User: What is the target, and where does the binder sit?

Reply: It is pectinesterase inhibitor 9 from Arabidopsis thaliana. The binder, a nanobody, is modelled against a helical surface that mixes charged residues with exposed tryptophans. Every structure and binding effect here is computed, not measured.

User: Here are the sequences, numbered sequentially rather than by an antibody scheme.

Target: TPNRSESDQFIVSSCQTTQYPSLCVHTLSAYATKIRHNNDQDLAQTALIISLARAKSVTIFVAKLTKETPKFKRREYLAIKDCIEVLGNSVDRLAQSVKELARAGHAVASEDFMWKMSNVQTWVSAALTDETTCLDGFSERAMGGKVKRLIRYKVVHVAQVTSNALALVNQFAEKRSVKFP

Starting nanobody: EVQLVESGGGLVQPGGSLRLSCAASGRAFSIMNLAWYRQAPGKGRELVAGINSAGKIIYADSVKGRFTISRDNAKNTLYLQMNSLRPEDTAVYYCVAQVIRSLRYSSSSSDADEYWGQGTLVTVSS

Predicted starting complex, target first:
């Protein structure tokens, strides 16, 4: 297993380029033993897996909450239903991205690597858009309530984790593409 | 669920041109990421060109300036225009499509996310 101190230092330094550095460090440090020192692929892969897990968790949470809360205003219900749909799209894209990133790590030729990473970057960026679309729906359609605020809080968290994952994917793509002959 | 059928391969002299087509069956062609790969005798498969659902295009350095990838979403068809062909372009050319699986709406979690055609042979020989 990797040295904890070296992995922690690598995580901290890598996270400085992300939009939410403290969150980046916090979420990744729990997995420091899975991240080899100076291994940008391990870092990006782990960040994507965490983002996927959080997106799945929020989707499940929101779905359960709508079944267990007896009354929403019509506009609130529609906003929540739309949000569940776009979060589902985000989960699908993140899941595919996790697979494709692993495939890219095995690429022998530079062009194959760049093609696969282009697909990962496109899908993760689209997943982030799905998550922010959910947030925008609450700003424009429905107002108020503790339930709305809780859903927003959780979706903001997922969007921030996804944003950090995209930054780390971009960093991996840039550094690895330079190493091909 | 998705079927890909290549056509347009054949024998051509160096400096000649060929246009490959890949007809796709199934839904949602416009959101597929599409690529041409090739495999020369005794070699592994290599990317020739890709065009994703957002329209971003990537070419292998060996074909840049000679080959043009395009897609026609109305006809569900991927194309590869190959100009200034060289003997080293001799290979079986494969159409490849990547699809996003819906984890909530799929009837099977084992459904493929990447599909390959049977290939079409291109021979460049004097």
């Amino acid at each position: 297993t990797p040295n904890r101190s070296e992995s922690d230092q690598f995580i901290v330094s890598s996270c400085q380029t992300t939009q939410y550095p403290s969150l980046c460090v916090h979420t990744l440090s729990a997995y420091a033993t899975k991240i080899r020192h100076n291994n940008d692929q391990d870092l990006a892969q782990t960040a994507l897996i965490i983002s996927l897990a959080r997106a799945k968790s929020v989707t499940i949470f929101v779905a359960k909450l709508t079944k267990e809360t007896p009354k929403f205003k019509r506009r609130e219900y529609l906003a929540i239903k739309d949000c569940i749909e776009v979060l589902g799209n985000s989960v699908d894209r993140l899941a595919q991205s996790v697979k494709e990133l692993a495939r890219a790590g095995h690429a022998v030729a530079s062009e194959d690597f760049m093609w696969k990473m282009s697909n990962v970057q496109t899908w993760v960026s689209a997943a982030l858009t799905d998550e922010t679309t959910c947030l925008d729906g609450f700003s424009e359609r429905a107002m108020g309530g503790k339930v709305k605020r809780l859903i927003r809080y959780k979706v903001v968290h997922v969007a921030q984790v996804t944003s950090n994952a995209l930054a780390l994917v971009n960093q991996f793509a840039e550094k690895r593409s330079v190493k091909f002959p | 669920e998705v079927q890909l059928v290549e056509s347009g391969g054949g024998l051509v002299q160096p400096g000649g041109s060929l246009r490959l087509s890949c007809a796709a069956s199934g839904r949602a062609f416009s959101i597929m990421n599409l690529a041409w790969y090739r495999q020369a005798p005794g070699k592994g498969r290599e990317l020739v060109a890709g065009i994703n659902s957002a329209g971003k295009i990537i070419y292998a350095d060996s074909v840049k300036g000679r080959f043009t990838i395009s897609r026609d979403n109305a006809k569900n068809t991927l194309y590869l225009q190959m100009n200034s062909l060289r003997p080293e372009d001799t290979a079986v050319y494969y159409c490849v499509a990547q699809v996003i699986r819906s984890l909530r709406y799929s009837s099977s979690s084992s459904d493929a996310d990447e599909y390959w055609g049977q290939g079409t042979l291109v021979t460049v020989s004097s």

Categorise R101I: affinity-enhancing, affinity-reducing, or affinity-neutral.

Reply: R101, in CDR3, lies near the target's similarly charged K99. The change is predicted to be slightly affinity-enhancing. Isoleucine only grazes target D92, Q96 and K99, so relief of mild repulsion may explain it. This mutant becomes the parent sequence.

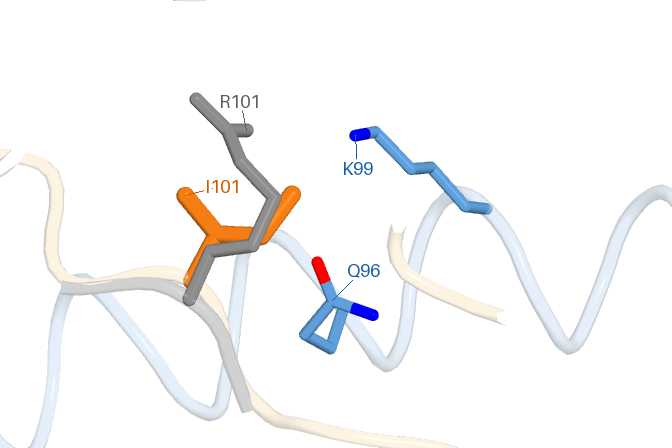
R101I beside target Q96 and K99, with the old side chain gray, the new one orange and target residues blue. In every panel, a dashed line is a polar contact in that particular model; some don't hold up in repeat predictions, and the text doesn't count them.

User: Hypothetically, would A54E+K56L+I101Y+R104V make binding worse or better?

Reply: In CDR2, A54 grazes target T122 and K56 rests against S118. In CDR3, I101 makes glancing contacts, while R104 bonds to target E85 and the I84 backbone. Predicted binding is far worse. The CDR2 replacements touch the same partners, but Y101 and V104 make no lasting contact. Losing arginine's salt bridge is a plausible cause, though it is not isolated.

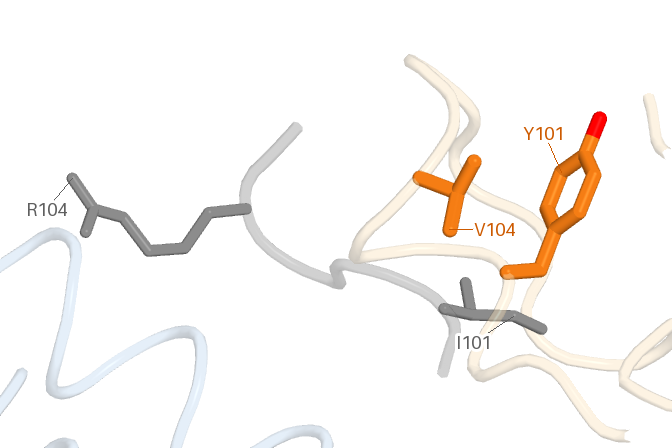
R104V and I101Y, with the old binder overlaid on the new pose.

User: After V99Q, does the nanobody bind more or less avidly?

Reply: V99, in CDR3, only brushes target Q96. Apparently neither; predicted binding looks unchanged. Glutamine is just as peripheral, which may be why its amide adds nothing. The parent sequence keeps valine.

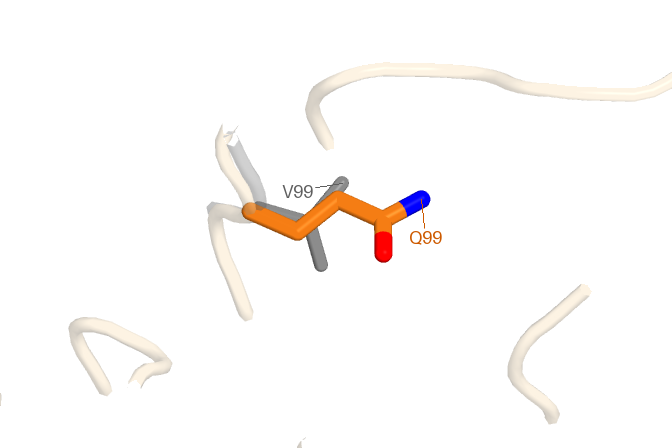
The binder's V99Q change.

User: How would you categorise I58V+Q98R?

Reply: I58, in CDR2, lies against target M114 and W115. Q98, in CDR3, hydrogen-bonds to target E100 and N119 and touches W123. The pair is computed to be affinity-reducing. Valine keeps only W115. Arginine forms a salt bridge with target E100 but approaches R103 and K116, so repulsion and lost contacts may outweigh that gain.

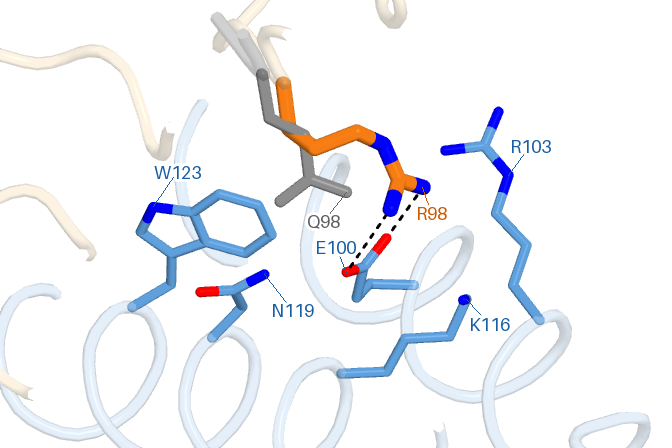
Q98R among target E100, R103, K116, N119 and W123.

User: Would S53D+L103R make binding worse or better?

Reply: S53, in CDR2, skims target T122, and L103, in CDR3, bonds to target D92 through its backbone. Neither better nor worse, by prediction. Aspartate stays marginal. Arginine keeps the backbone bond and reaches target A95, but nearby K99 may offset any benefit.

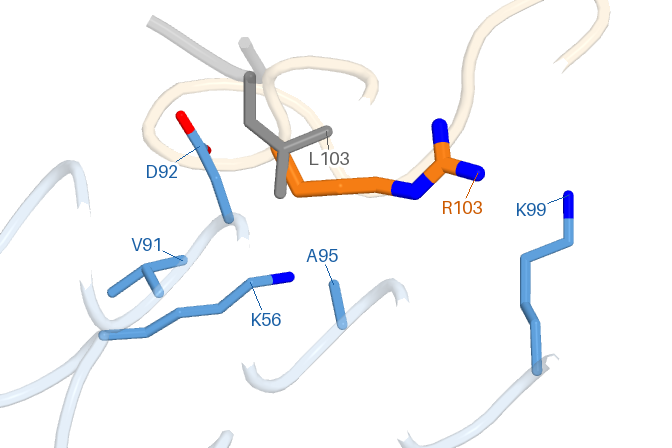
L103R with target K56, V91, D92, A95 and K99.

User: After I100L+L103A, is binding more or less avid?

Reply: I100, in CDR3, sits against target D92, Q96 and W123, while L103 offers its backbone bond. More avid, the predictions suggest. L100 contacts target D92, R93 and Q96, and A103 keeps the bond. Binder R104 gains contacts with target G88, V91 and D92, so the loop may settle more snugly. Both changes enter the parent sequence.

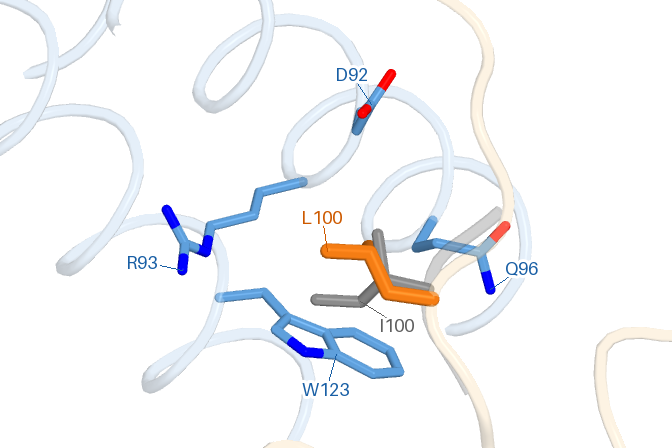
I100L with target D92, R93, Q96 and W123.

User: Categorise I58V+Q98K.

Reply: I58 touches target M114 and W115, and Q98 bonds to target E100 and N119. Affinity-neutral, as modelled. Valine again loses M114. Lysine pairs with target E100 and retains W123, though near R103. It may fit this spot better than arginine, but the parent sequence also differs between those mutants.

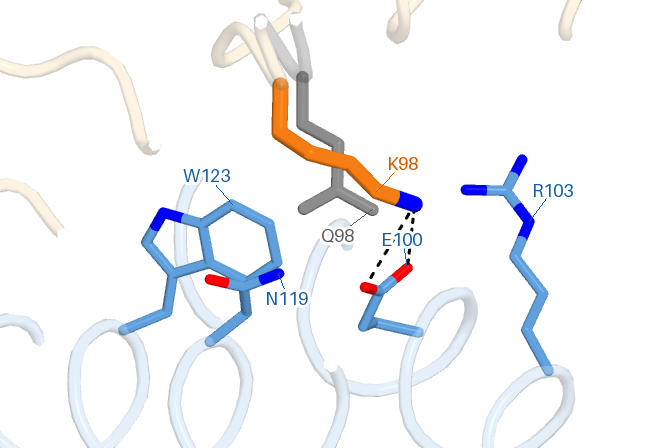
Q98K with target E100, R103, N119 and W123.

User: Hypothetically, is N33T+I101R worse or better?

Reply: N33, in CDR1, contacts target W115 and W123 and hydrogen-bonds to N119; I101 is peripheral. Neither, according to the predictions. Threonine keeps both tryptophans but loses N119, and arginine just brushes target D92. New contacts from binder Y37 and K56 may compensate.

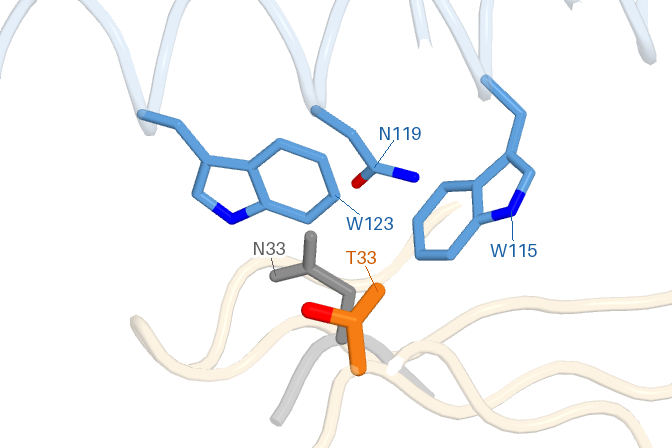
N33T with target W115, N119 and W123.

User: After L100I alone, does it bind more or less avidly?

Reply: L100 rests on target D92, R93 and Q96. Computed binding looks unchanged. Isoleucine contacts D92 and W123, so either hydrophobic shape seems acceptable. This reversal suggests that the earlier gain owes more to L103A than to I100L. Leucine stays.

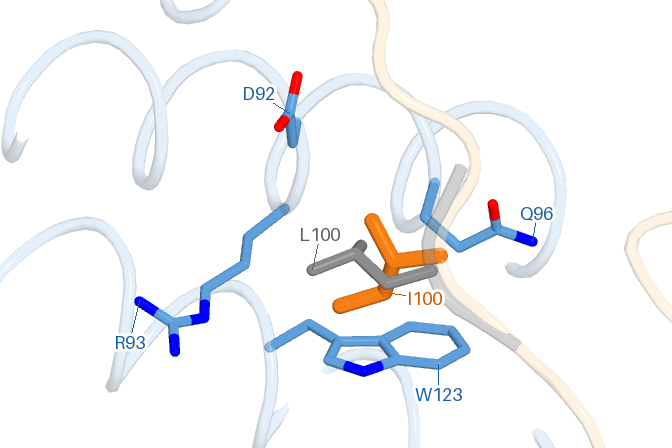
L100I with target D92, R93, Q96 and W123.

User: Which category fits Q98K+S109L?

Reply: Q98 bonds to target E100 and N119, while S109, in CDR3, has no stable partner. Affinity-reducing, by prediction. Lysine again pairs with E100, and leucine reaches target L52, A95, V98 and K99, but binder L100 loses target D92. Since lysine is tolerated alongside I58V, a loop shift caused by leucine is one possible explanation.

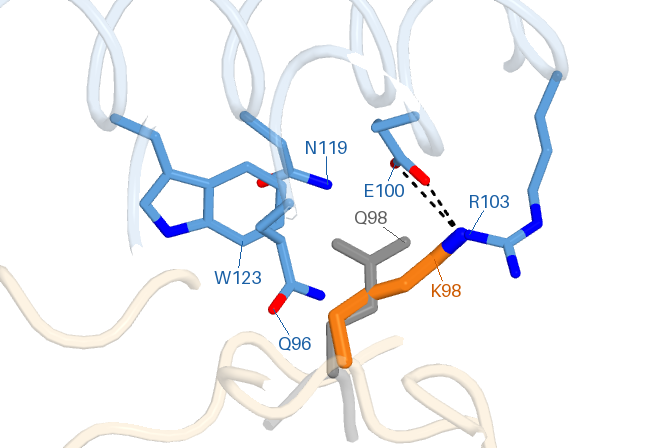
Q98K with target Q96, E100, R103, N119 and W123.

User: Would A54N+L100E leave binding worse or better?

Reply: A54 grazes target T122, and L100 lies across target D92, R93 and Q96. Worse, as computed. Asparagine remains marginal, but glutamate gives up leucine's packing and puts a negative charge beside D92, probably an unfavorable exchange. Binder N33 also loses its packing.

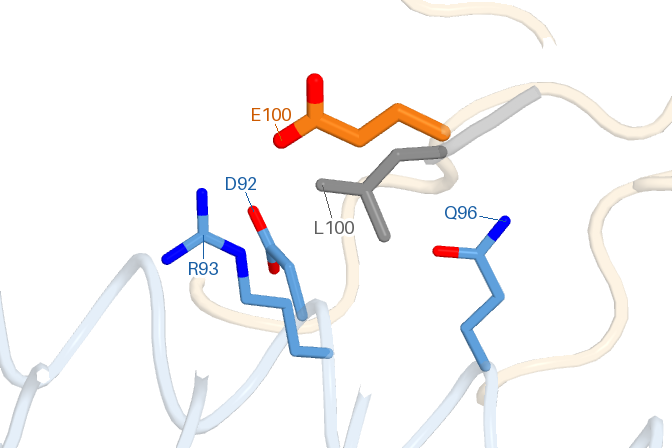
L100E with target D92, R93 and Q96.

User: And after L100Q, is binding more or less avid?

Reply: This replaces the same leucine against target D92, R93 and Q96. Slightly less avid, in the prediction. Glutamine still contacts D92 and R93 and hydrogen-bonds to the D92 backbone. A neutral polar group seems a passable but imperfect substitute for a hydrophobic one.

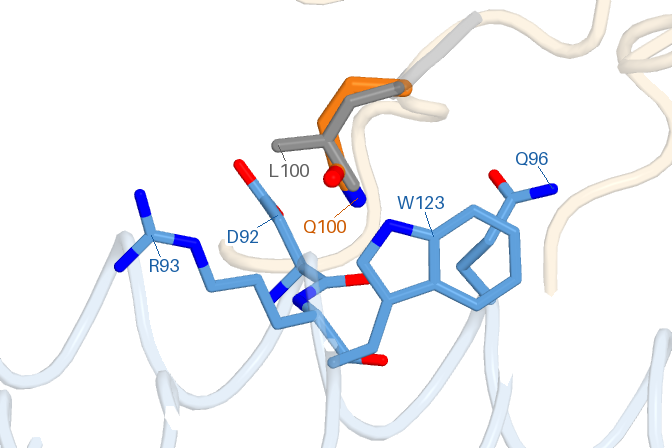
L100Q with target D92, R93, Q96 and W123.

User: Categorise K56L+Q98M+I101R+D113K.

Reply: Binder K56 touches target S118, Q98 bonds to target E100 and N119, and I101 is peripheral. D113, in CDR3, bonds to target Q96 and forms a salt bridge with R103. The set is predicted to be strongly affinity-reducing. Leucine keeps S118 and arginine stays marginal, but methionine retains only target W123, and K113 finds no partner. Lost polar bonds and charge reversal near target R103 are likely contributors, though neither is isolated.

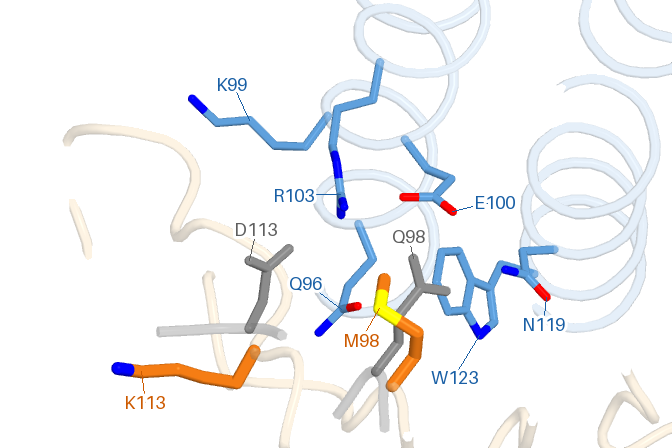
Q98M and D113K with target Q96, K99, E100, R103, N119 and W123.

User: Hypothetically, would I31L+N33S+Q98K+A103V be worse or better?

Reply: I31, in CDR1, has no regular partner, and N33 contacts target W115, N119 and W123. Q98 bonds to target E100 and N119, and A103's backbone to target D92. Better, the predictions say. L31 brushes target R93, S33 keeps W115 and the N119 bond, K98 forms a salt bridge with E100, and V103 preserves the backbone bond. Binder S102 also gains a bond to D92. No single change can take the credit, and all four join the parent sequence.

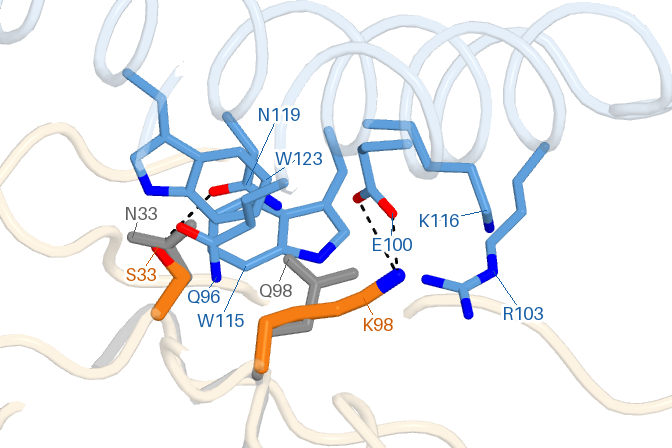
Q98K and N33S with target residues including E100, W115, N119 and W123.

User: After A35Y+A54P, does it bind more or less avidly?

Reply: A35, in CDR1, sits against target W115, and A54 skims target T122. Far less avidly, by prediction. The mutant cannot be placed reliably on the target, so contacts offer no explanation. Tyrosine might crowd W115, or proline might distort CDR2.

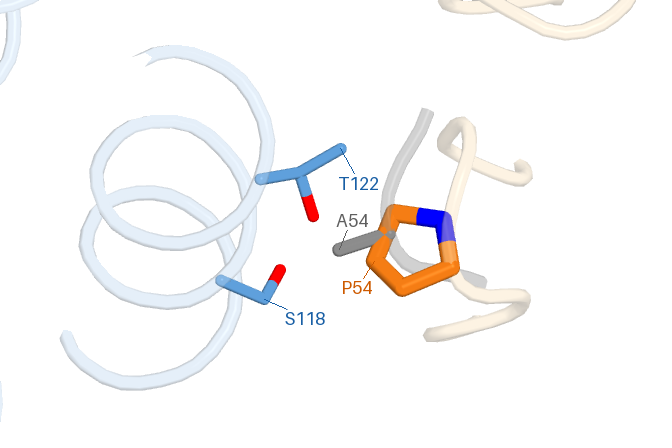
A54P near target S118 and T122, with the old binder overlaid on the new pose.

User: How would you categorise S53T?

Reply: S53 lightly touches target T122 and W123. Affinity-neutral, as computed. Threonine gains a hydrogen bond to W123, but losses elsewhere, including binder R104's salt bridge with target E85, may cancel it. Serine stays.

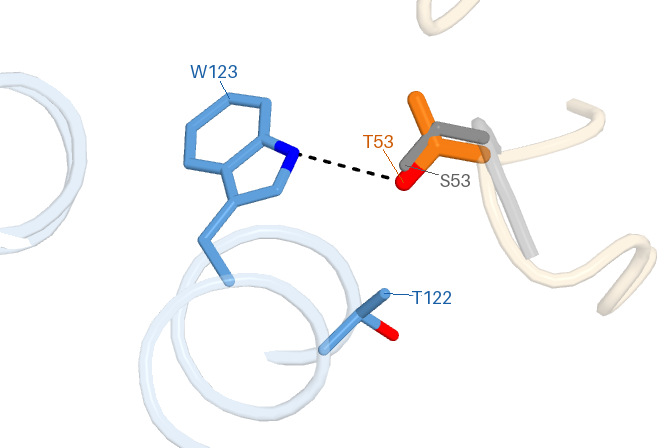
S53T with target T122 and W123.

User: Would I58V+L100I+S107G+S110D make binding worse or better?

Reply: I58 contacts target M114 and W115, and L100 target D92, R93 and Q96. In CDR3, S107 grazes target K56 and S110 has no stable contact. Neither better nor worse, as modelled. Valine keeps both partners, isoleucine touches target D92 and W123, and G107 and D110 stay unengaged. Conservative or peripheral changes seem tolerated here.

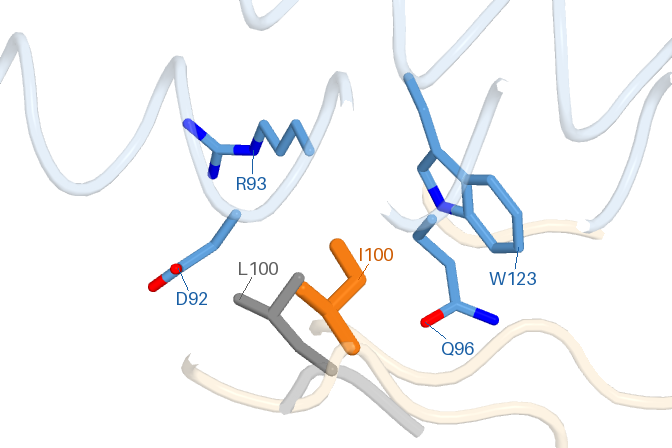
L100I with target D92, R93, Q96 and W123.

User: After L34F+I101R, is binding more or less avid?

Reply: L34, in CDR1, hardly reaches target W115, and I101 brushes target D92 and K99. Predicted binding looks unchanged. Both replacements remain on the fringe, which suggests that any preference for isoleucine at binder position 101 is weak.

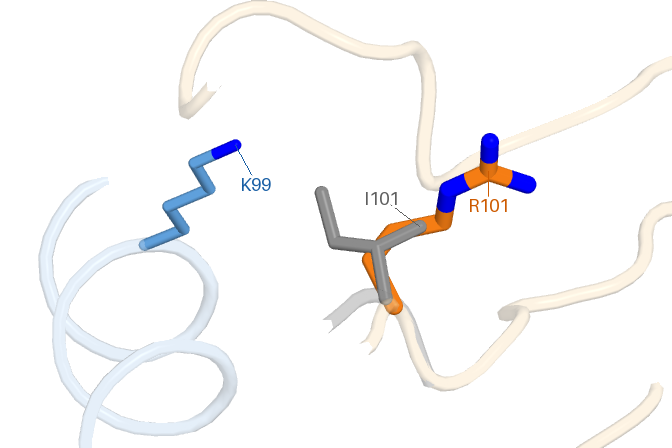
I101R beside target K99.

User: Categorise A35L+G50Y.

Reply: A35 rests against target W115, which G50, in CDR2, just grazes. Strongly affinity-reducing, by prediction. Both replacements contact W115, and tyrosine also reaches target S118 and bonds to N119. However, binder S33 and N52 lose W115, and binder K56 loses S118. The added bulk probably displaces the surrounding contacts.

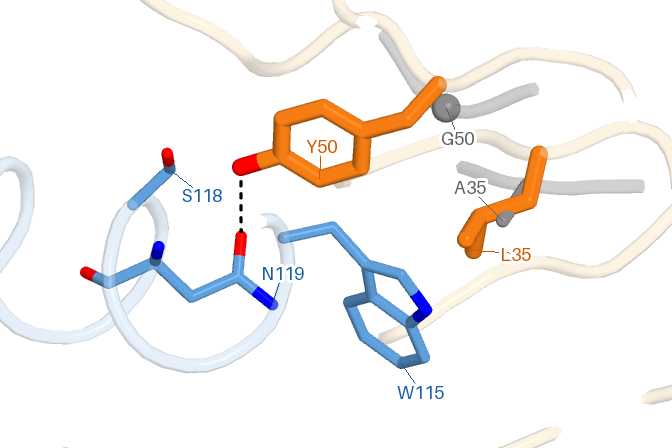
G50Y and A35L with target W115, S118 and N119.

User: Which design comes out best overall?

Reply: The current parent sequence, which carries I31L+N33S+Q98K+I100L+R101I+L103V relative to the start. It is predicted to bind far better than the starting nanobody, with a confidently modelled interface.

Final nanobody: EVQLVESGGGLVQPGGSLRLSCAASGRAFSLMSLAWYRQAPGKGRELVAGINSAGKIIYADSVKGRFTISRDNAKNTLYLQMNSLRPEDTAVYYCVAKVLISVRYSSSSSDADEYWGQGTLVTVSS

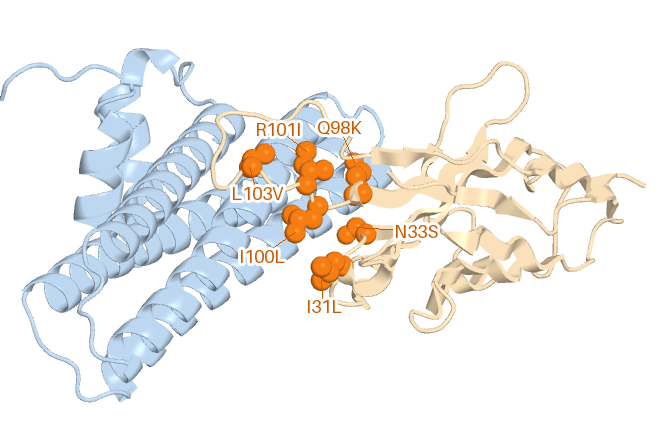
The final complex, with the target pale blue, the binder pale orange and side chains that differ from the start as orange spheres.

User: What does this target want from a binder?

Reply: The predictions favor a close fit around target W115, supplied by binder S33, A35, Y37, L47, N52 and I58. Positions 35 and 50 seem best kept small, although larger residues appear there only in paired changes. Hydrogen bonds from binder S33 to target N119, and from binder Y37 to target D112, border this patch.

In CDR3, they favor leucine or isoleucine at 100, a backbone bond from 103 to target D92, and complementary charges: binder R104 with target E85 and D92, and binder D113 with target R103. Alanine or valine serves at binder position 103. Lysine at 98 can pair with target E100, but its value depends on the accompanying changes.

They disfavor mutants that add bulk against target W115, place an acid at binder position 100, or remove the salt bridges of binder R104 or D113. New contacts bring little predicted benefit when they displace existing ones.